The binder covered a largely hydrophobic surface of the target, an ATPase or one domain of it. This surface comprised one face of a helix, the neighbouring strands and several loop residues.

Target sequence: MSQTIAAIGEQALLDGFRLAGVSVFASSTDEEIRRAWTALPAHTAVVILTPRSAHALAPVMADPRSPMTVVLP

Starting nanobody (VHH) sequence: QWQLVESGGGLVQAGGSLRLSCTASGFIDGLFMLGWYRQTAGNEREWVAFILKGGITVYADSVKGRFTISRDNAKNTVYLQMNSLKPEDTAVYYCAAVKYYYGGALIYWGQGTPVTVSS

Predicted starting complex, target first:
Amino acid sequence: MSQTIAAIGEQALLDGFRLAGVSVFASSTDEEIRRAWTALPAHTAVVILTPRSAHALAPVMADPRSPMTVVLP
Amino acid sequence: QWQLVESGGGLVQAGGSLRLSCTASGFIDGLFMLGWYRQTAGNEREWVAFILKGGITVYADSVKGRFTISRDNAKNTVYLQMNSLKPEDTAVYYCAAVKYYYGGALIYWGQGTPVTVSS
């Protein structure tokens, strides 16, 4: 029912987002990052990505059905 | 130190509108997300709306189509335009800011502004 904000990437960079109610998928390898992406709930409104995660997901983010993403600096 | 200062709360009839504002005073470098939570008596705070770096906006399902979040970067201010208000929107509304530092994110809260929607 409620949409969520998700985050994928290294836990140390993303932990603070949990306090804002962001659903954090701690992922430290490319394989973990891609698994988290495919496991995103259908109601995900936006995905916050670390730079590592954005690189790992670049091939799949071209799909127009993909959720909106924001990459951390 | 910097602070979040909310304003615009009050009493309004169902079907009415209010505009909340939240100004971040002081140094705001690293601001990544700015938005609103609300809390009804006896319940936990719930997420309402956020505007992220880059201008992406997100809304809770219960307010989609009725509330609009916007930002004036020159004034370090975020606004929540609340239309078609319902008694269930009655809550204390808190501004929340997430700053992103090297090594993580930190969340900051305002003091809250009460909103009452009468039937």

Every structure and binding outcome described here was predicted by computation, and none was measured. Residues were numbered sequentially along each chain, not by an antibody scheme. "The template" means the best design at the time of each trial.

## Trial 1: Y100L and G104L

Y100L and G104L placed two leucines in the binder's CDR3. The starting design had no reliable placement on the target, so the old contacts were unknown. Against the template, the pair likely tied on predicted binding, and neither edit was kept. L100 lay against target L72 and P73, while L104 only grazed target A12.

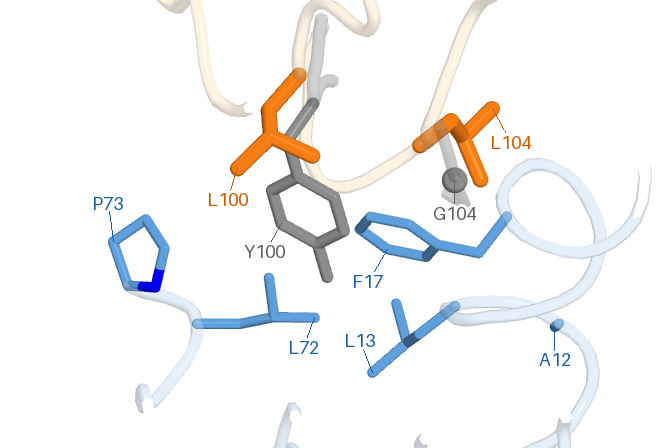
Y100L and G104L near target A12, L13, F17, L72 and P73, with old side chains gray, new ones orange and target residues blue. Dashes in these pictures mark polar contacts in a single prediction; the text follows the consensus of the predictions, so the two can differ.

## Trial 2: Y100L

Y100L was made alone, again with no known contacts for the tyrosine. With this edit included, the binder was predicted to underperform the template, so Y100 stayed. The variant could not be placed reliably either, leaving no contacts to explain the loss.

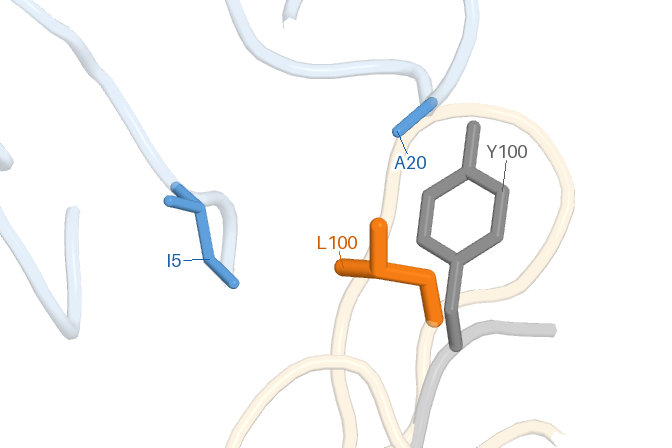
Y100L near target I5 and A20, with the old binder laid onto the new pose.

## Trial 3: L52F and I107A

L52F enlarged a CDR2 side chain and I107A shortened one in CDR3, both at positions with unknown contacts. The variant gave a predicted affinity gain and became the template. It adopted a defined pose, with F52 against target strand residues V46, I48 and V70, and A107 against L19 on the target helix. The ring plausibly covered the aliphatic patch while alanine left room for the helix, but their contributions were not separated.

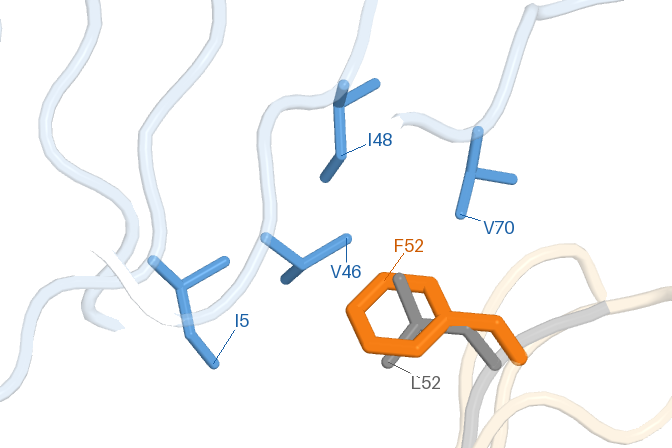
L52F beside target I5, V46, I48 and V70.

## Trial 4: G104T

G104T added a small polar side chain in CDR3, where glycine had skimmed target A12 and L13. Predicted binding held about level, and the template was unchanged. T104 found no stable partner on the target, which probably explained the tie.

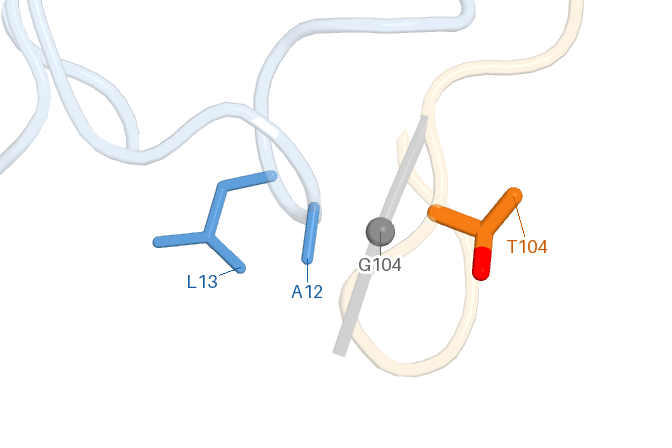
G104T with target A12 and L13.

## Trial 5: Y100K

Y100K replaced the CDR3 tyrosine that now rested on target L72 and P73. The variant showed reduced binding in the prediction and was dropped. K100 kept L72 but lost P73, and binder A105 came away from target G16. A flexible, charged side chain probably covered this nonpolar end of the target less well than a ring.

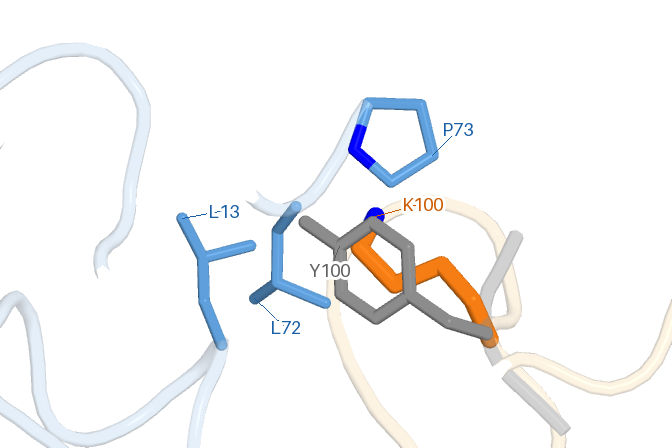
Y100K beside target L13, L72 and P73.

## Trial 6: V58T

V58T swapped a methyl for a hydroxyl on a CDR2 residue touching target V46. The modelled grip was about as tight as before, and V58 stayed. T58 still met V46, and binder framework residue Y37 picked up target G21. Threonine's valine-like shape apparently sufficed here.

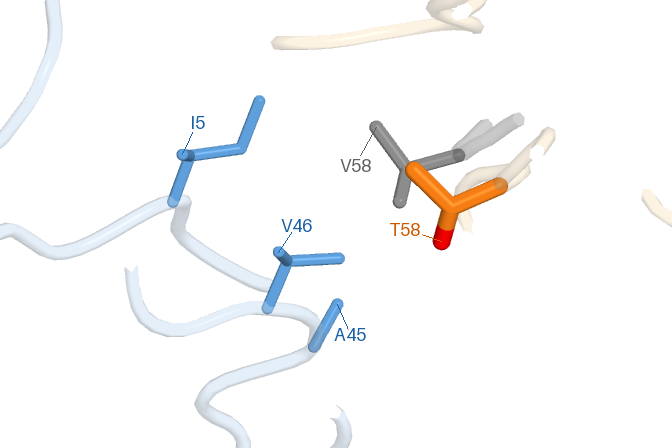
V58T near target I5, A45 and V46.

## Trial 7: F50Y and V98W

F50Y added a hydroxyl to a CDR2 ring lying on target I5, and V98W enlarged a CDR3 residue lying on target F17. Against the template, the pair likely lost on predicted binding and was discarded. The binder no longer settled into a dependable pose. A buried hydroxyl or a tryptophan crowding the helix could have been responsible.

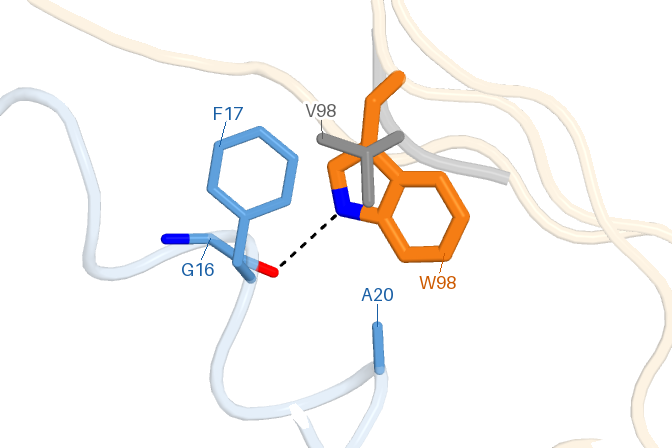
V98W beside target G16, F17 and A20.

## Trial 8: I56T

I56T put a smaller, more polar residue in CDR2, where isoleucine had only brushed target M68 and V70. With I56T included, the binder was expected to outbind the template, and the edit was carried forward. T56 sat firmly against both residues, suggesting that the shorter side chain let the loop settle closer.

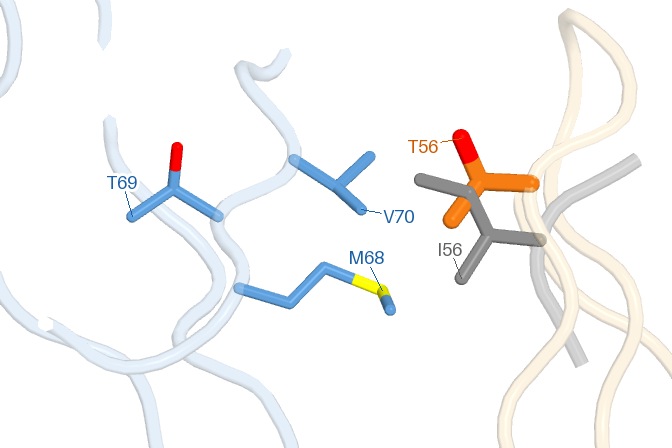
I56T with target M68, T69 and V70.

## Trial 9: M33W and G103W

M33W replaced a CDR1 methionine contacting target F17, and G103W replaced a CDR3 glycine grazing target A12 and L13. The result was a large predicted affinity loss, and the template stood. W33 reached target I5, F17, V22 and I48, while W103 hardly met A12. However, binder T56, A105 and A107 lost target V70, G16 and A20, respectively. The added bulk may have propped the interface open, though neither tryptophan was tested alone.

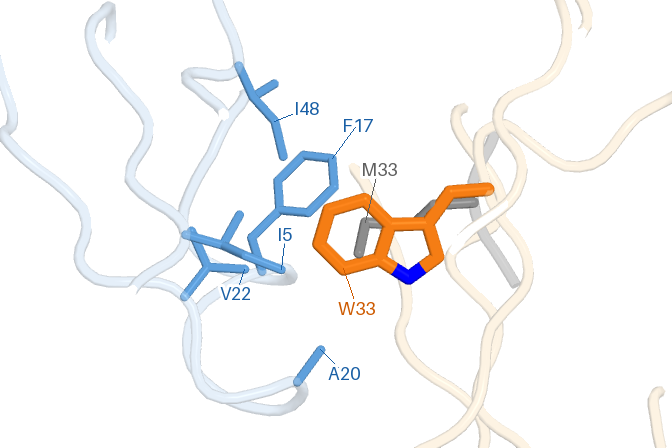
M33W among target I5, F17, A20, V22 and I48.

## Trial 10: T57M and G103Y

T57M changed a CDR2 residue lightly touching target M68, and G103Y changed the CDR3 glycine near target A12 and L13. Computed binding held roughly steady, and neither edit was adopted. Both new residues kept the same faint contacts, and binder Y37 gained target A20. These positions seemed too peripheral for the larger side chains to add much.

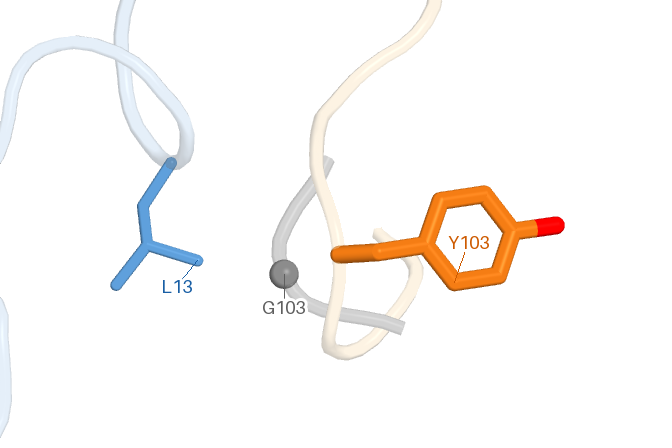
G103Y near target L13.

## Trial 11: G104Y

G104Y introduced a ring at the next CDR3 glycine, also in marginal contact with target A12 and L13. The variant showed weaker predicted binding and was set aside. Y104 only brushed A12, while binder Y37 gained target A20. The contacts did not clearly explain the loss.

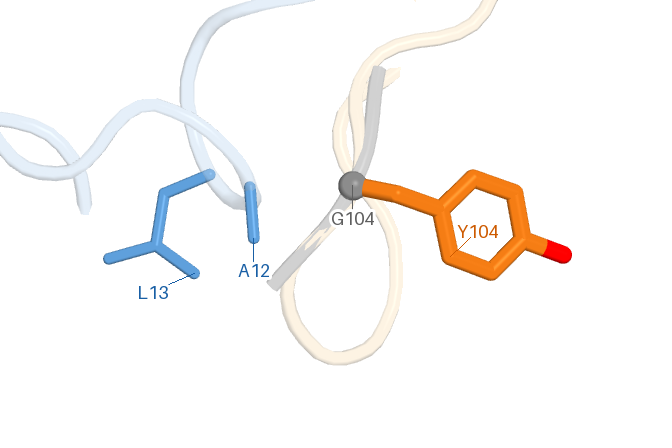
G104Y with target A12 and L13.

## Trial 12: V58L and G104V

V58L lengthened the CDR2 residue on target V46, and G104V replaced the CDR3 glycine skimming target A12 and L13. The modelled grip was far looser than before, so both edits were dropped. L58 spread over target I5, A45 and V46, V104 made no lasting contact, and binder T56 lost target V70. Leucine may have displaced CDR2, or valine may have strained CDR3.

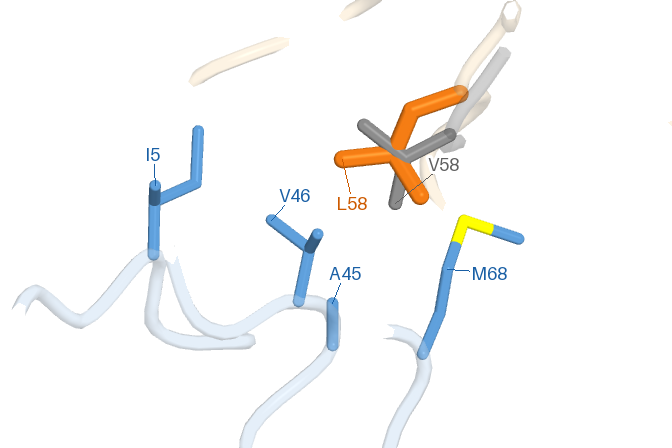
V58L beside target I5, A45, V46 and M68.

## Trial 13: F32L

F32L removed a CDR1 ring that spanned target F17, I48, V70, L72 and P73. Against the template, it likely lost heavily on predicted binding, and F32 was retained. L32 reached only F17 and L72. Binder T56 also lost target V70, although Y37 gained target A20. Leucine seemed unable to bridge the helix, strands and terminal loop as the ring had.

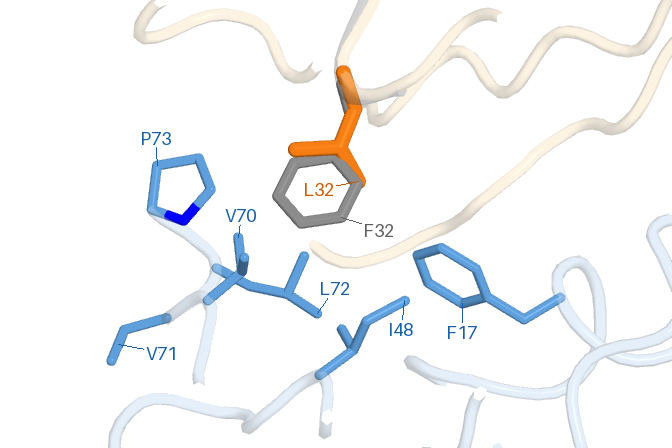
F32L among target F17, I48, V70, L72 and P73.

## Trial 14: F32T

F32T put a small polar residue in place of the same widely contacting ring. Carrying this edit, the binder was predicted to fall short of the template and was not kept. T32 touched only target F17, while binder Y37 gained target A20 and G21, and Y100 gained target L13. Lost hydrophobic coverage was again the likely cause. The gains elsewhere may explain why threonine cost less than leucine.

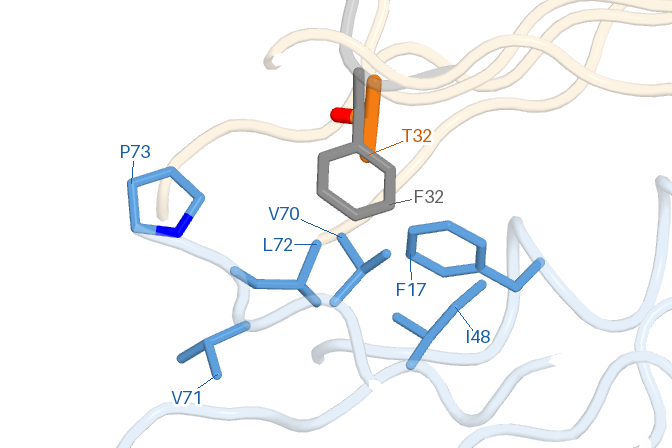
F32T among target F17, I48, V70, L72 and P73.

## Trial 15: T56I and A105Y

T56I restored isoleucine at the CDR2 contact with target M68 and V70, and A105Y enlarged a CDR3 alanine on target G16 and F17. The variant gave a predicted affinity loss and was discarded. I56 kept only M68. Y105 met target F17 and L72, and its backbone hydrogen-bonded to that of G16. Binder Y37 gained target A20, but F32 lost target P73 and Y100 lost both L72 and P73. The new ring may have displaced its aromatic neighbours, although reversing the favorable I56T could itself have explained the result.

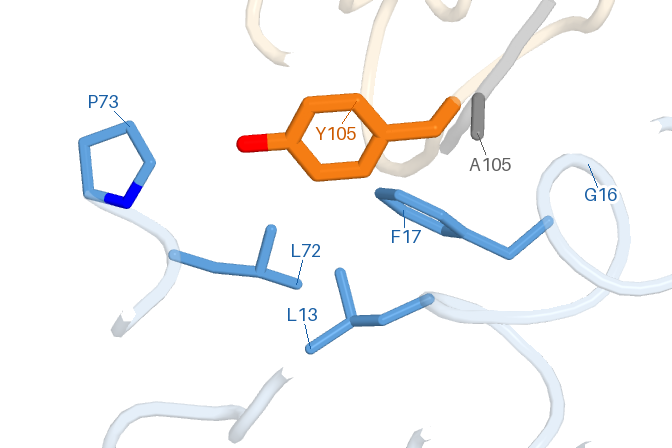
A105Y near target L13, G16, F17, L72 and P73.

## Trial 16: A107F

A107F enlarged the CDR3 alanine facing target L19 and A20. Predicted binding worsened, and A107 stayed. F107 kept both partners and binder Y37 gained A20. However, binder framework residue W109 lost its contact with A20 and its hydrogen bond to the L19 backbone, and F32 lost target P73. The ring probably pushed W109 away from the helix.

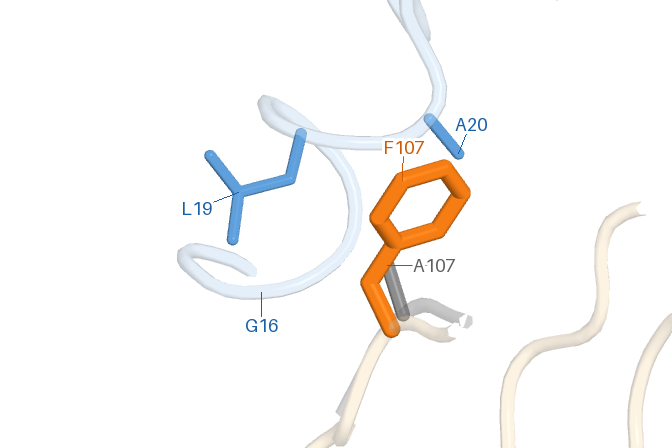
A107F beside target G16, L19 and A20.

## Trial 17: A105S

A105S added a hydroxyl to the CDR3 alanine on target G16 and F17. The variant showed improved binding in the prediction and became the template. S105 stayed against F17 and hydrogen-bonded to the backbone of target L13 and G16. Binder Y37, V98 and Y100 gained target A20, G16 and L13, respectively, while F32 lost target I48. Serine was probably small enough to reach backbone left accessible by the helix glycine.

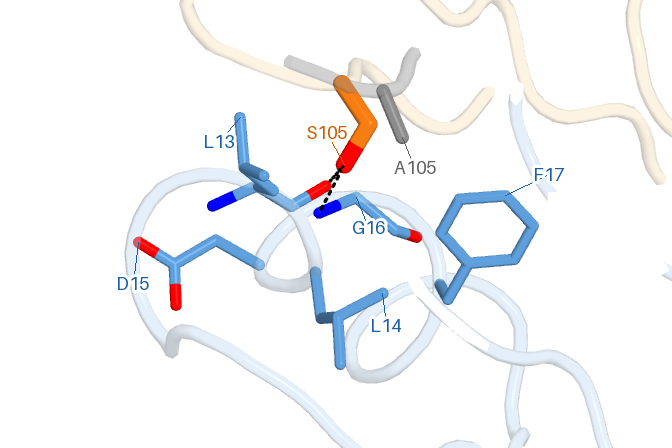
A105S with target L13, L14, D15, G16 and F17.

## The final design and what the target favored

The best design carried L52F, I56T, A105S and I107A. Its predicted binding was far better than that of the start, and its interface was modelled with moderate confidence.

Final sequence: QWQLVESGGGLVQAGGSLRLSCTASGFIDGLFMLGWYRQTAGNEREWVAFIFKGGTTVYADSVKGRFTISRDNAKNTVYLQMNSLKPEDTAVYYCAAVKYYYGGSLAYWGQGTPVTVSS

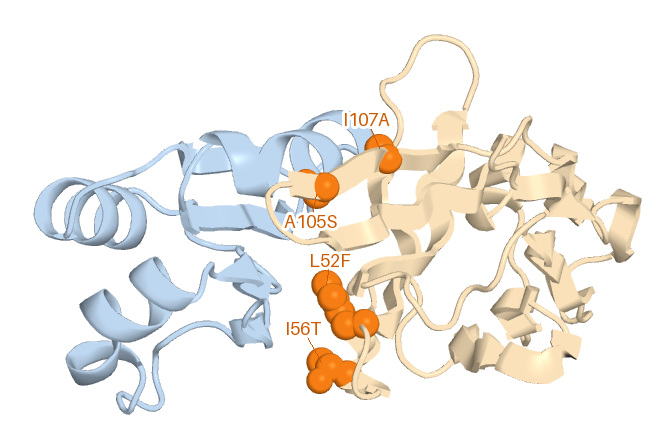
The whole final complex, with the target pale blue, the binder pale orange and side chains differing from the start as orange spheres.

The predictions favored aromatic binder residues over the target's hydrophobic strands and terminal loop. F32 bridged target F17, V70, L72 and P73, and Y100 covered L13, L72 and P73. F52, introduced only alongside A107, covered V46, I48 and V70. Binder M33, F50, V58 and V98 supplied further nonpolar contact. Framework residues Y37, W47, D61 and W109, never edited, added hydrogen bonds to target Q3, L19 and A20.

Where the chains came close, the predictions favored small side chains: threonine at binder position 56, alanine at 107, and serine at 105 to bond with the helix backbone. They disfavored removing the ring at 32 or 100, or adding one at 104 or 107. Extra bulk at 33, 58 and 98 also fared poorly, though only in paired edits, and larger residues at the peripheral positions 57 and 103 brought no predicted benefit.